A glutamate on a helix of the target, a YwpF-like family protein from Bacillaceae, sits among hydrogen bonds from a tyrosine, a threonine and a tryptophan of the starting binder, a 112-residue nanobody. All structures and binding outcomes here are computed predictions, not measurements.

Target sequence: MKTFKLVALQFADKHDKPQPVTLLDGLIINKEDGENHWVLEALLDKEYEVMFQRLMMNKETFKVYATISKKSNDPATLSAVVTHITTIGNRISVLMDGLLTERRTNMSEIVLADLIEKGLSGPQLLTQFRLHLQDKKTTRPSAQ

Starting nanobody: EVQLVESGGGLVQAGGSLRLSCVASGITLDDNINAWYRQPPGNERDWVATIFDDVTGAADSVKGRFTVSRDNAKNTLYLQMNSLEPEDTATYYCWDPPSQIWGQGTLVTVSS

Predicted structure:
């Protein structure tokens, strides 16, 4: 098994839109079993408890984008399920089993697909896509 | 531009109730994670309550007294505060984790 620093985490919401998670600390473990199985541990503020408890109770599989080792790296895409939640004071530790589906995810492509799904085309699509690429700001969902 | 604007704060006697509102613009709150925080005078910001999809959770200190809800048609997050205690005196903030945006806050003062 090889352990790496999990430096950023995003999840795909029910509309397949990437949503950042405020990650206080994290680890990701390659099981090295030849089947692309990984384990993720995320330390989060307690504000996330109800969300991850809902996902765990439903045994819900969800897509995550995990940035590994360096913030500048392209994230990996995994199909994840919550296996355990531990409360630590005002924080939680969330354990997840992950199946690696894409080693290097182009987040620009995901943003572009989201904008097209919202019905943007032509000059409006280009404008909104450029705004997302410039982002030192929050990702803004488009309203219909 | 993303904005969160809180309202509904004020002075209330212990045992009373208030309903706070947080109106969002530039984002849609529907079915996402949203939270309330509070900052008591001279202290750090503390988590109060979270709504995610159709489930809610609250800090132990307010559980059973405070209820978070959301009206998607009005793009508004609410905090219903009942059985208020002087220890609930704080500036209350709306928080949108996906956009990393805080509101400007609304002051709640609970007198004994």
């Amino acid at each position: 098994m090889k352990t790496f620093k999990l430096v950023a985490l995003q999840f795909a919401d029910k509309h397949d839109k990437p949503q950042p998670v405020t990650l206080l600390d994290g680890l990701i473990i390659n099981k090295e079993d030849g089947e692309n199985h990984w384990v993720l541990e995320a330390l989060l503020d307690k504000e996330y408890e109800v969300m991850f408890q809902r996902l765990m109770m439903n045994k819900e599989t969800f897509k995550v984008y995990a940035t590994i080792s360096k913030k500048s790296n392209d994230p990996a895409t995994l199909s994840a399920v919550v296996t355990h939640i531990t409360t630590i004071g005002n924080r939680i530790s969330v354990l997840m089993d992950g199946l690696l589906t894409e080693r290097r995810t182009n987040m620009s492509e995901i943003v572009l697909a989201d904008l097209i799904e919202k019905g943007l085309s032509g000059p409006q699509l280009l404008t909104q896509f450029r705004l997302h690429l410039q982002d030192k700001k929050t990702t803004r969902p488009s309203a219909q | 531009e993303v904005q969160l604007v809180e309202s509904g704060g004020g002075l209330v006697q212990a045992g009373g109730s208030l309903r706070l509102s947080c109106v969002a613009s530039g984002i849609t709150l529907d079915d996402n994670i949203n939270a309330w925080y509070r900052q008591p005078p001279g202290n750090e910001r503390d988590w109060v309550a979270t709504i995610f999809d159709d489930v809610t959770g609250a800090a132990d200190s307010v559980k059973g007294r405070f209820t978070v809800s959301r009206d998607n048609a009005k793009n508004t997050l609410y905090l219903q505060m009942n059985s208020l205690e002087p220890e609930d005196t704080a500036t209350y903030y709306c928080w949108d984790p996906p956009s990393q945006i805080w509101g400007q806050g609304t002051l709640v003062t609970v007198s004994s």

Numbering runs sequentially along each chain, not by an antibody scheme, and that glutamate is E47. Each design is made from, and compared with, the parent sequence, meaning the best one so far.

We begin with D31E+G57A. In the binder, D31 of CDR1 forms a salt bridge with target K14, and G57 of CDR2 grazes target V50. The variant is predicted to bind less strongly than the parent sequence, which stays. The pose shifts, with E31 hydrogen-bonding to target H15 and A57 resting on V50. These contacts do not show which change is responsible.

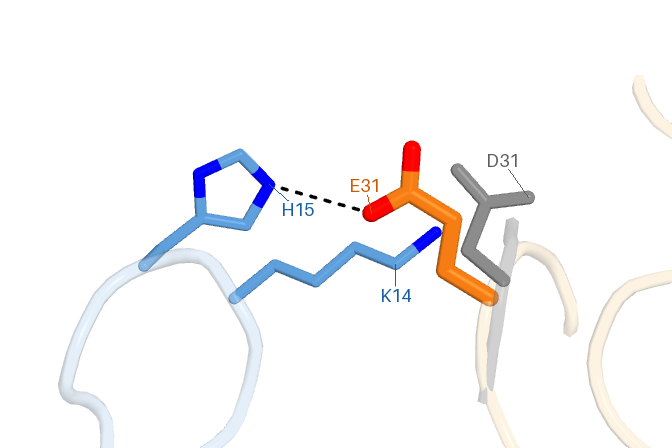
D31E beside target K14 and H15, with the old side chain gray, the new one orange and target residues blue. Each close-up shows one of several predicted models, with close polar atoms joined by dashes; the discussion ignores those that don't recur across predictions.

V55G+I101V changes a CDR2 valine lying against target V50 and R54, and a CDR3 isoleucine with no steady contact. In this binder, the pair sharply reduces predicted binding and is dropped. No reliable pose emerges. Glycine probably removes useful nonpolar contact with the helix, though its effect is not isolated.

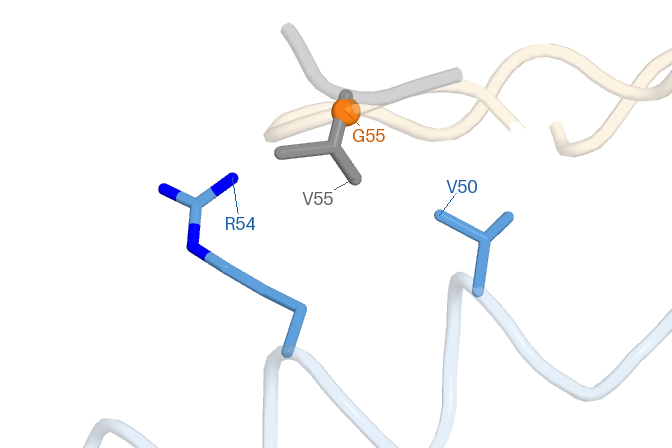
V55G laid onto the parent's pose, near target V50 and R54.

In N32P+D54H, the old asparagine brushes target D13, and the old aspartate pairs with target R54. Given these changes, the binder is expected to bind worse, so neither is kept. P32 meets target F11, H54 has no steady partner, and binder D31 loses its salt bridge to K14. Proline may reshape CDR1 by restricting its backbone.

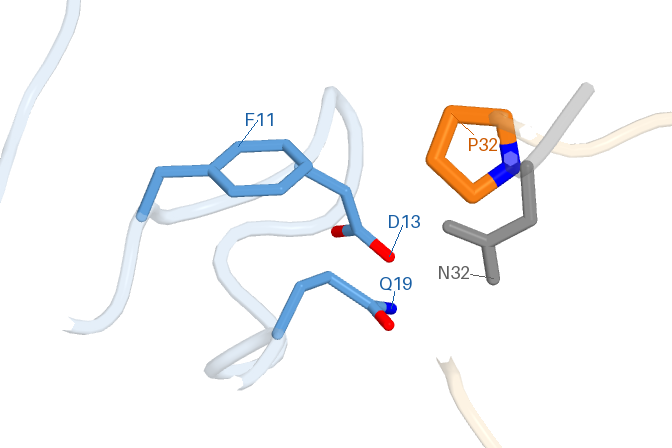
N32P with target F11, D13 and Q19.

T50K+F52E alters two CDR2 residues. T50 hydrogen-bonds to the backbone of target E47 and fits against E47 and V50, while F52 covers target M51 and R54. The modelled grip loosens greatly, and the parent sequence stands. The variant cannot be placed with confidence, plausibly because two charges land on a largely nonpolar part of the helix.

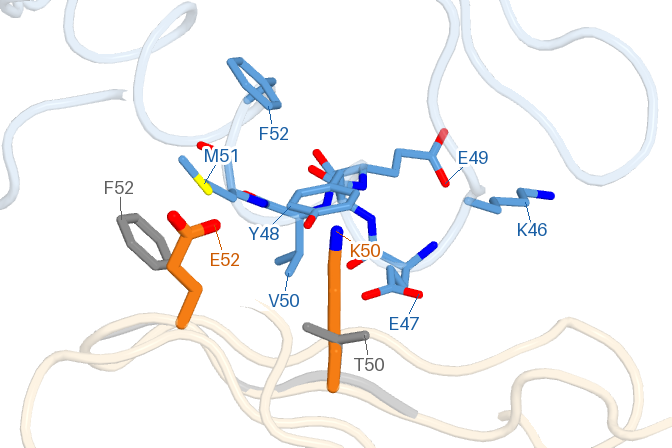
T50K+F52E laid onto the parent's pose, along the target's K46 to F52.

Next comes P97I+Q100K in CDR3. P97 only skims target P20, E47 and Y48, and Q100 hydrogen-bonds to target T22. The result is a gain in predicted affinity, and this design becomes the parent sequence. In a shifted pose, I97 settles against E47 and Y48, K100 just reaches T22, and binder D31 gains a hydrogen bond to target H15. Isoleucine's fuller packing is a likely contributor, although both changes arrive together.

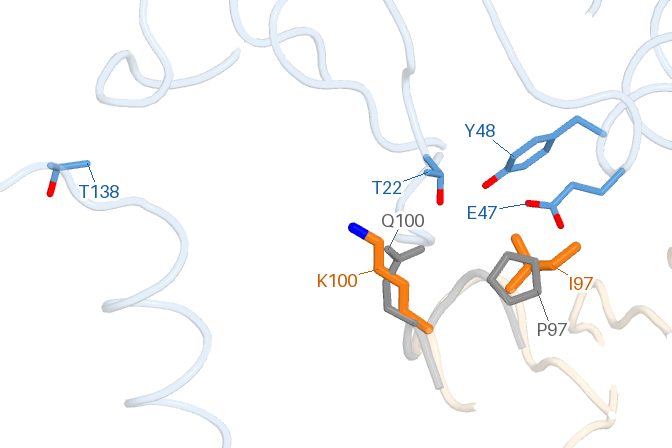
P97I+Q100K with target T22, E47, Y48 and T138.

D31Y+I97K replaces the aspartate now bonded to target H15 and the isoleucine on target E47 and Y48. Computed affinity is far lower than for the parent sequence, and both changes are discarded. With no dependable pose to inspect, either tyrosine's bulk or lysine's charge could be at fault.

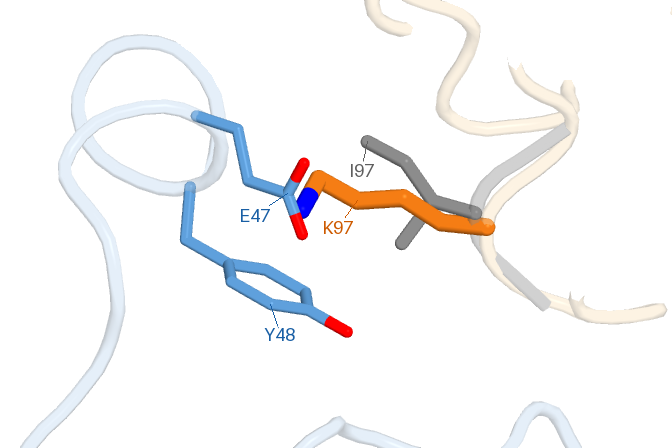
I97K laid onto the parent's pose, by target E47 and Y48.

F52I alone replaces the binder's ring over target M51 and R54. In the prediction, this variant binds much less strongly than the parent sequence, so phenylalanine stays. No convincing pose is found. Isoleucine is also hydrophobic, which suggests that this spot needs the reach or flat face of a ring.

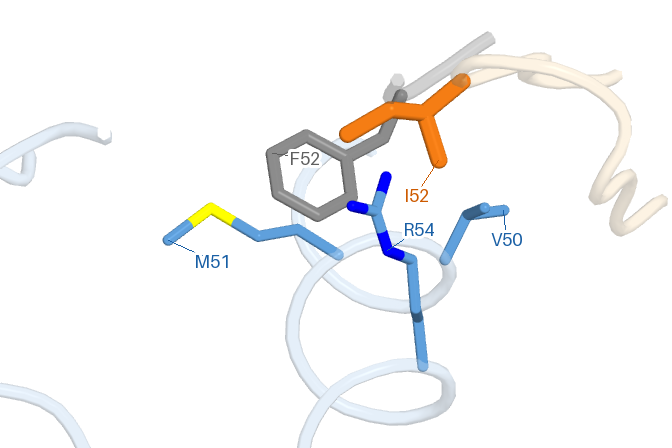
F52I with target V50, M51 and R54.

I33L+G57M changes a CDR1 isoleucine nestled against target Y48 and M51, and the glycine that grazes target V50. The pair boosts predicted binding, and both changes enter the parent sequence. L33 keeps the same partners, while M57 lies across target E49 and V50. Elsewhere, binder K100 gains a hydrogen bond to T22, and D31 loses its bond to H15. Methionine may help by covering more of the helix, but leucine could also fit better.

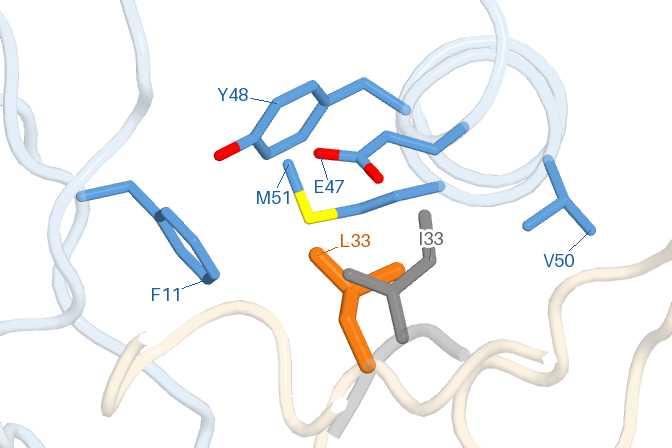
I33L among target F11, E47, Y48, V50 and M51.

S99A removes a hydroxyl from a CDR3 residue with no steady target contact. With this change, the binder is expected to bind about as well as before, and serine is retained. Alanine finds no lasting partner either, so the hydroxyl probably matters little.

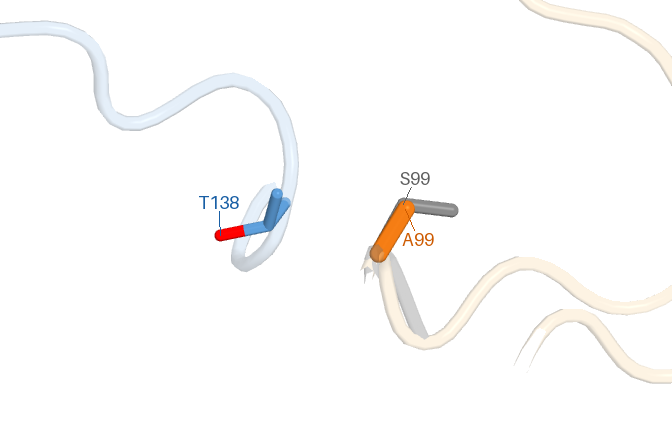
S99A near target T138, with the old binder laid onto the new pose.

F52G deletes the binder side chain that covers target M51 and R54. The predicted grip loosens drastically, and the change is rejected. No trustworthy pose remains. As with isoleucine, loss of the aromatic surface is the likely cause.

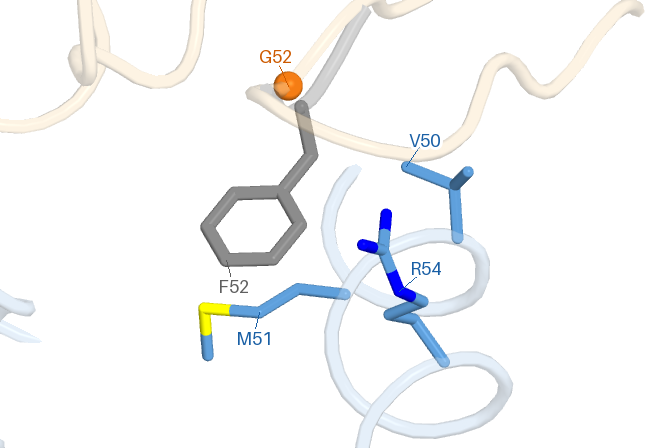
F52G laid onto the parent's pose, by target V50, M51 and R54.

F52W exchanges that same ring on target M51 and R54 for an indole. This brings a gain in computed affinity, and W52 joins the parent sequence. It keeps both partners and also reaches target L55. Read with isoleucine and glycine, this suggests that a broad aromatic face suits the patch, where it can lie over methionine, leucine and the long arginine side chain.

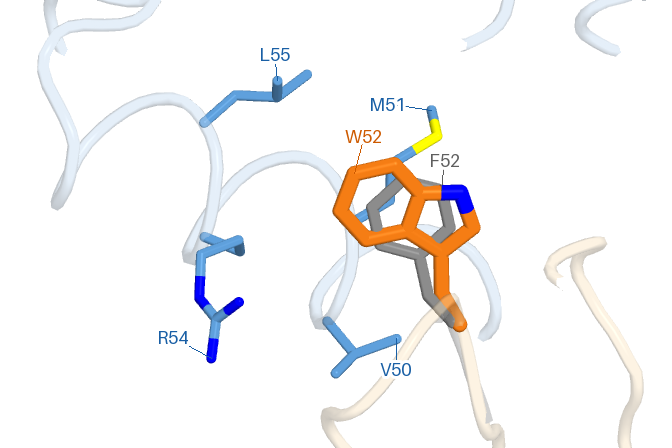
F52W with target V50, M51, R54 and L55.

D31G+D54E changes two binder aspartates, salt-bridged to target K14 and R54 respectively. Predicted affinity is similar to that of the parent sequence, which is kept. G31 only brushes target D13, K14 and Q19, and E54 has no steady contact, while binder N32 gains a hydrogen bond to Q19 and P98 leans on it. The new contacts may compensate, or the salt bridges may be worth little, as is common where water competes for the charges.

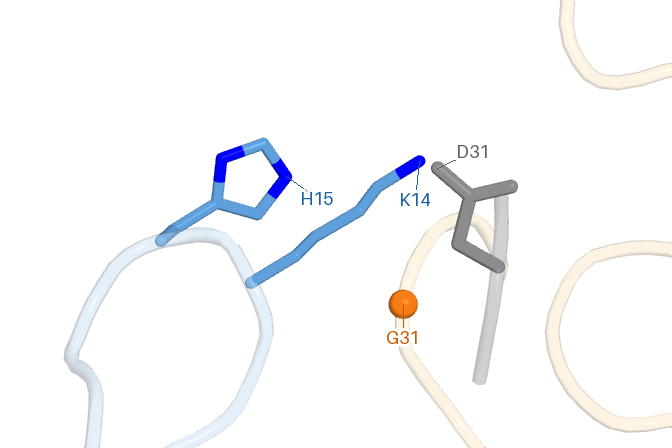
D31G with target K14 and H15.

D31F+T50Y puts rings in place of the aspartate paired with target K14 and the threonine bonded to the backbone of target E47. The variant is predicted to bind far less strongly and is set aside. It has no reliable pose. Tyrosine may be too large for threonine's place against E47 and V50, though F31 could contribute.

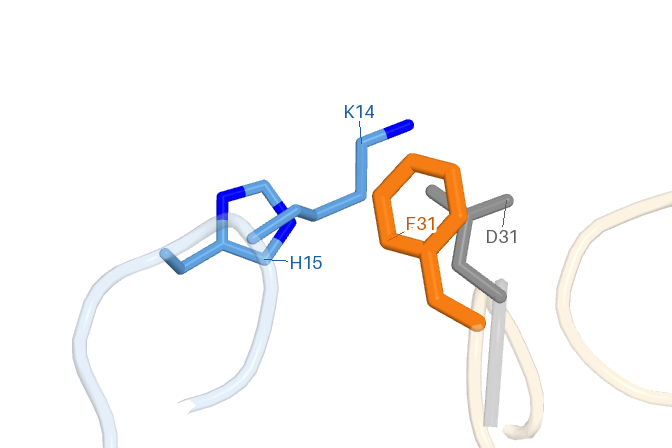
D31F laid onto the parent's pose, by target K14 and H15.

I97K now appears alone, replacing the isoleucine against target E47 and Y48. It severely reduces modelled binding, so I97 stays. The binder cannot be confidently placed. A nearby glutamate does not guarantee lysine a salt bridge, and this position seems to need nonpolar packing. The lysine could therefore account for the earlier D31Y+I97K result.

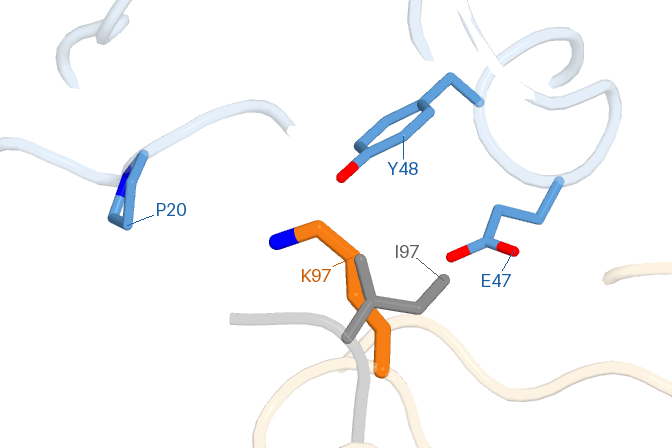
I97K with target P20, E47 and Y48.

D31Q+T50E again changes the binder's partner for target K14 and its threonine on target E47 and V50. Given this pair, the binder is expected to bind much worse, and neither change is carried forward. No credible pose results. Glutamate could both crowd and repel E47. Every replacement tried for T50 is larger and fares badly, but each comes with a second change.

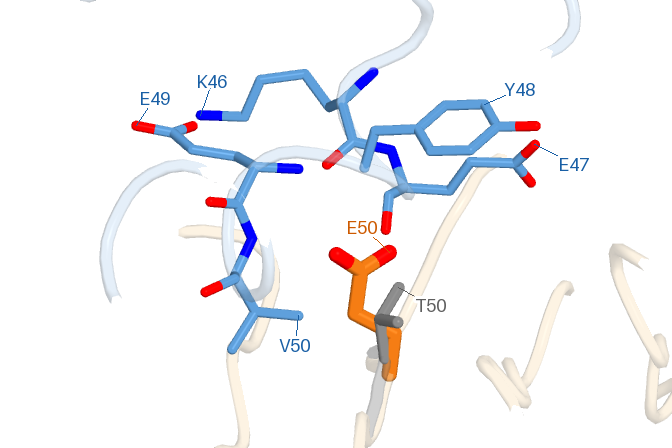
T50E laid onto the parent's pose, along target K46 to V50.

In D53L+I97Y, the old aspartate, first paired with target R54, by now only grazes K14, and the isoleucine rests on target E47 and Y48. The computed grip loosens, leaving the parent sequence in place. L53 has no steady contact. Y97 hydrogen-bonds to the backbone of target Q19 and lies against Q19, P20, V21 and Y48. Binder L33, Y37 and W95 gain packing against E47, but W95 loses its hydrogen bond there, and D31 no longer rests on K14. Tyrosine's bulk may disturb the fit around E47 despite the added contacts.

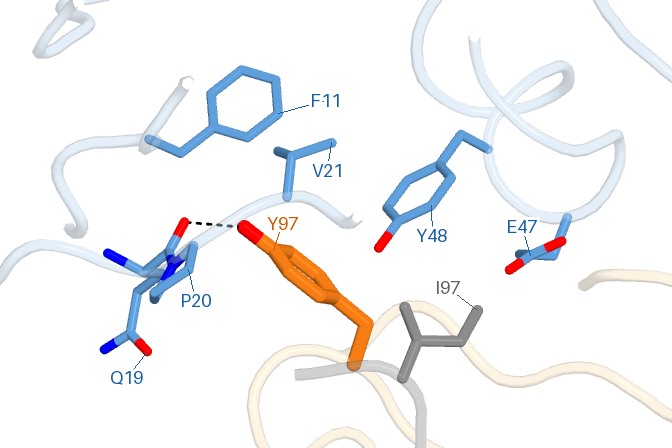
I97Y among target F11, Q19, P20, V21, E47 and Y48.

L33M+I97A changes the leucine on target Y48 and M51 and the isoleucine on target E47 and Y48. Predicted affinity is far lower, and the parent sequence is unchanged. There is no dependable pose. Alanine is probably too short to replace isoleucine's packing, although the flexible methionine may share the blame.

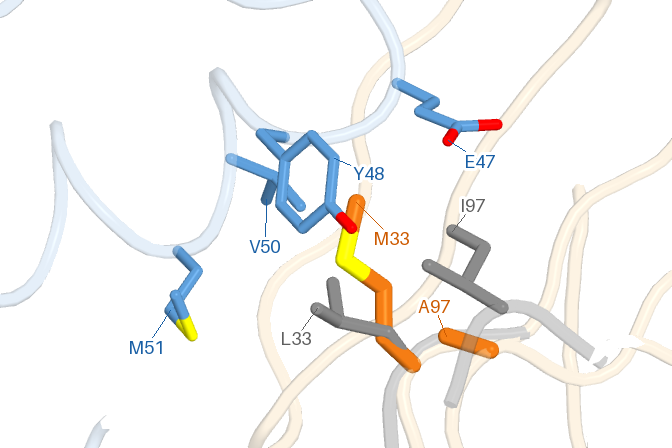
L33M+I97A laid onto the parent's pose, by target E47, Y48, V50 and M51.

The best design overall carries I33L+F52W+G57M+P97I+Q100K. It is predicted to bind far better than the start, with a confidently modelled interface.

Final nanobody: EVQLVESGGGLVQAGGSLRLSCVASGITLDDNLNAWYRQPPGNERDWVATIWDDVTMAADSVKGRFTVSRDNAKNTLYLQMNSLEPEDTATYYCWDIPSKIWGQGTLVTVSS

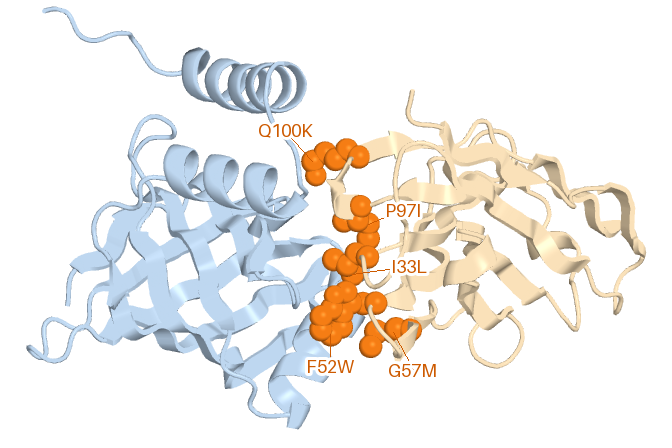
The final complex, with the target pale blue, the binder pale orange and side chains that differ from the start as orange spheres.

For this target, the predictions favor a binder that covers the helix from K46 to L55 with well-fitted nonpolar side chains, while Y37, T50 and W95 of the binder hydrogen-bond to target E47. The clearest preferences are a large aromatic at binder position 52, best of all tryptophan, and a medium-sized hydrophobic residue such as isoleucine at 97. Paired changes also support leucine at 33, methionine at 57, valine at 55 and a small threonine at 50. The salt bridges from positions 31 and 54 appear dispensable in at least one combination, and position 99 tolerates alanine. The predictions argue against losing the ring at 52 or placing lysine at 97 and, less directly, against bulk or charge at 50, glycine at 55, and alanine or tyrosine at 97.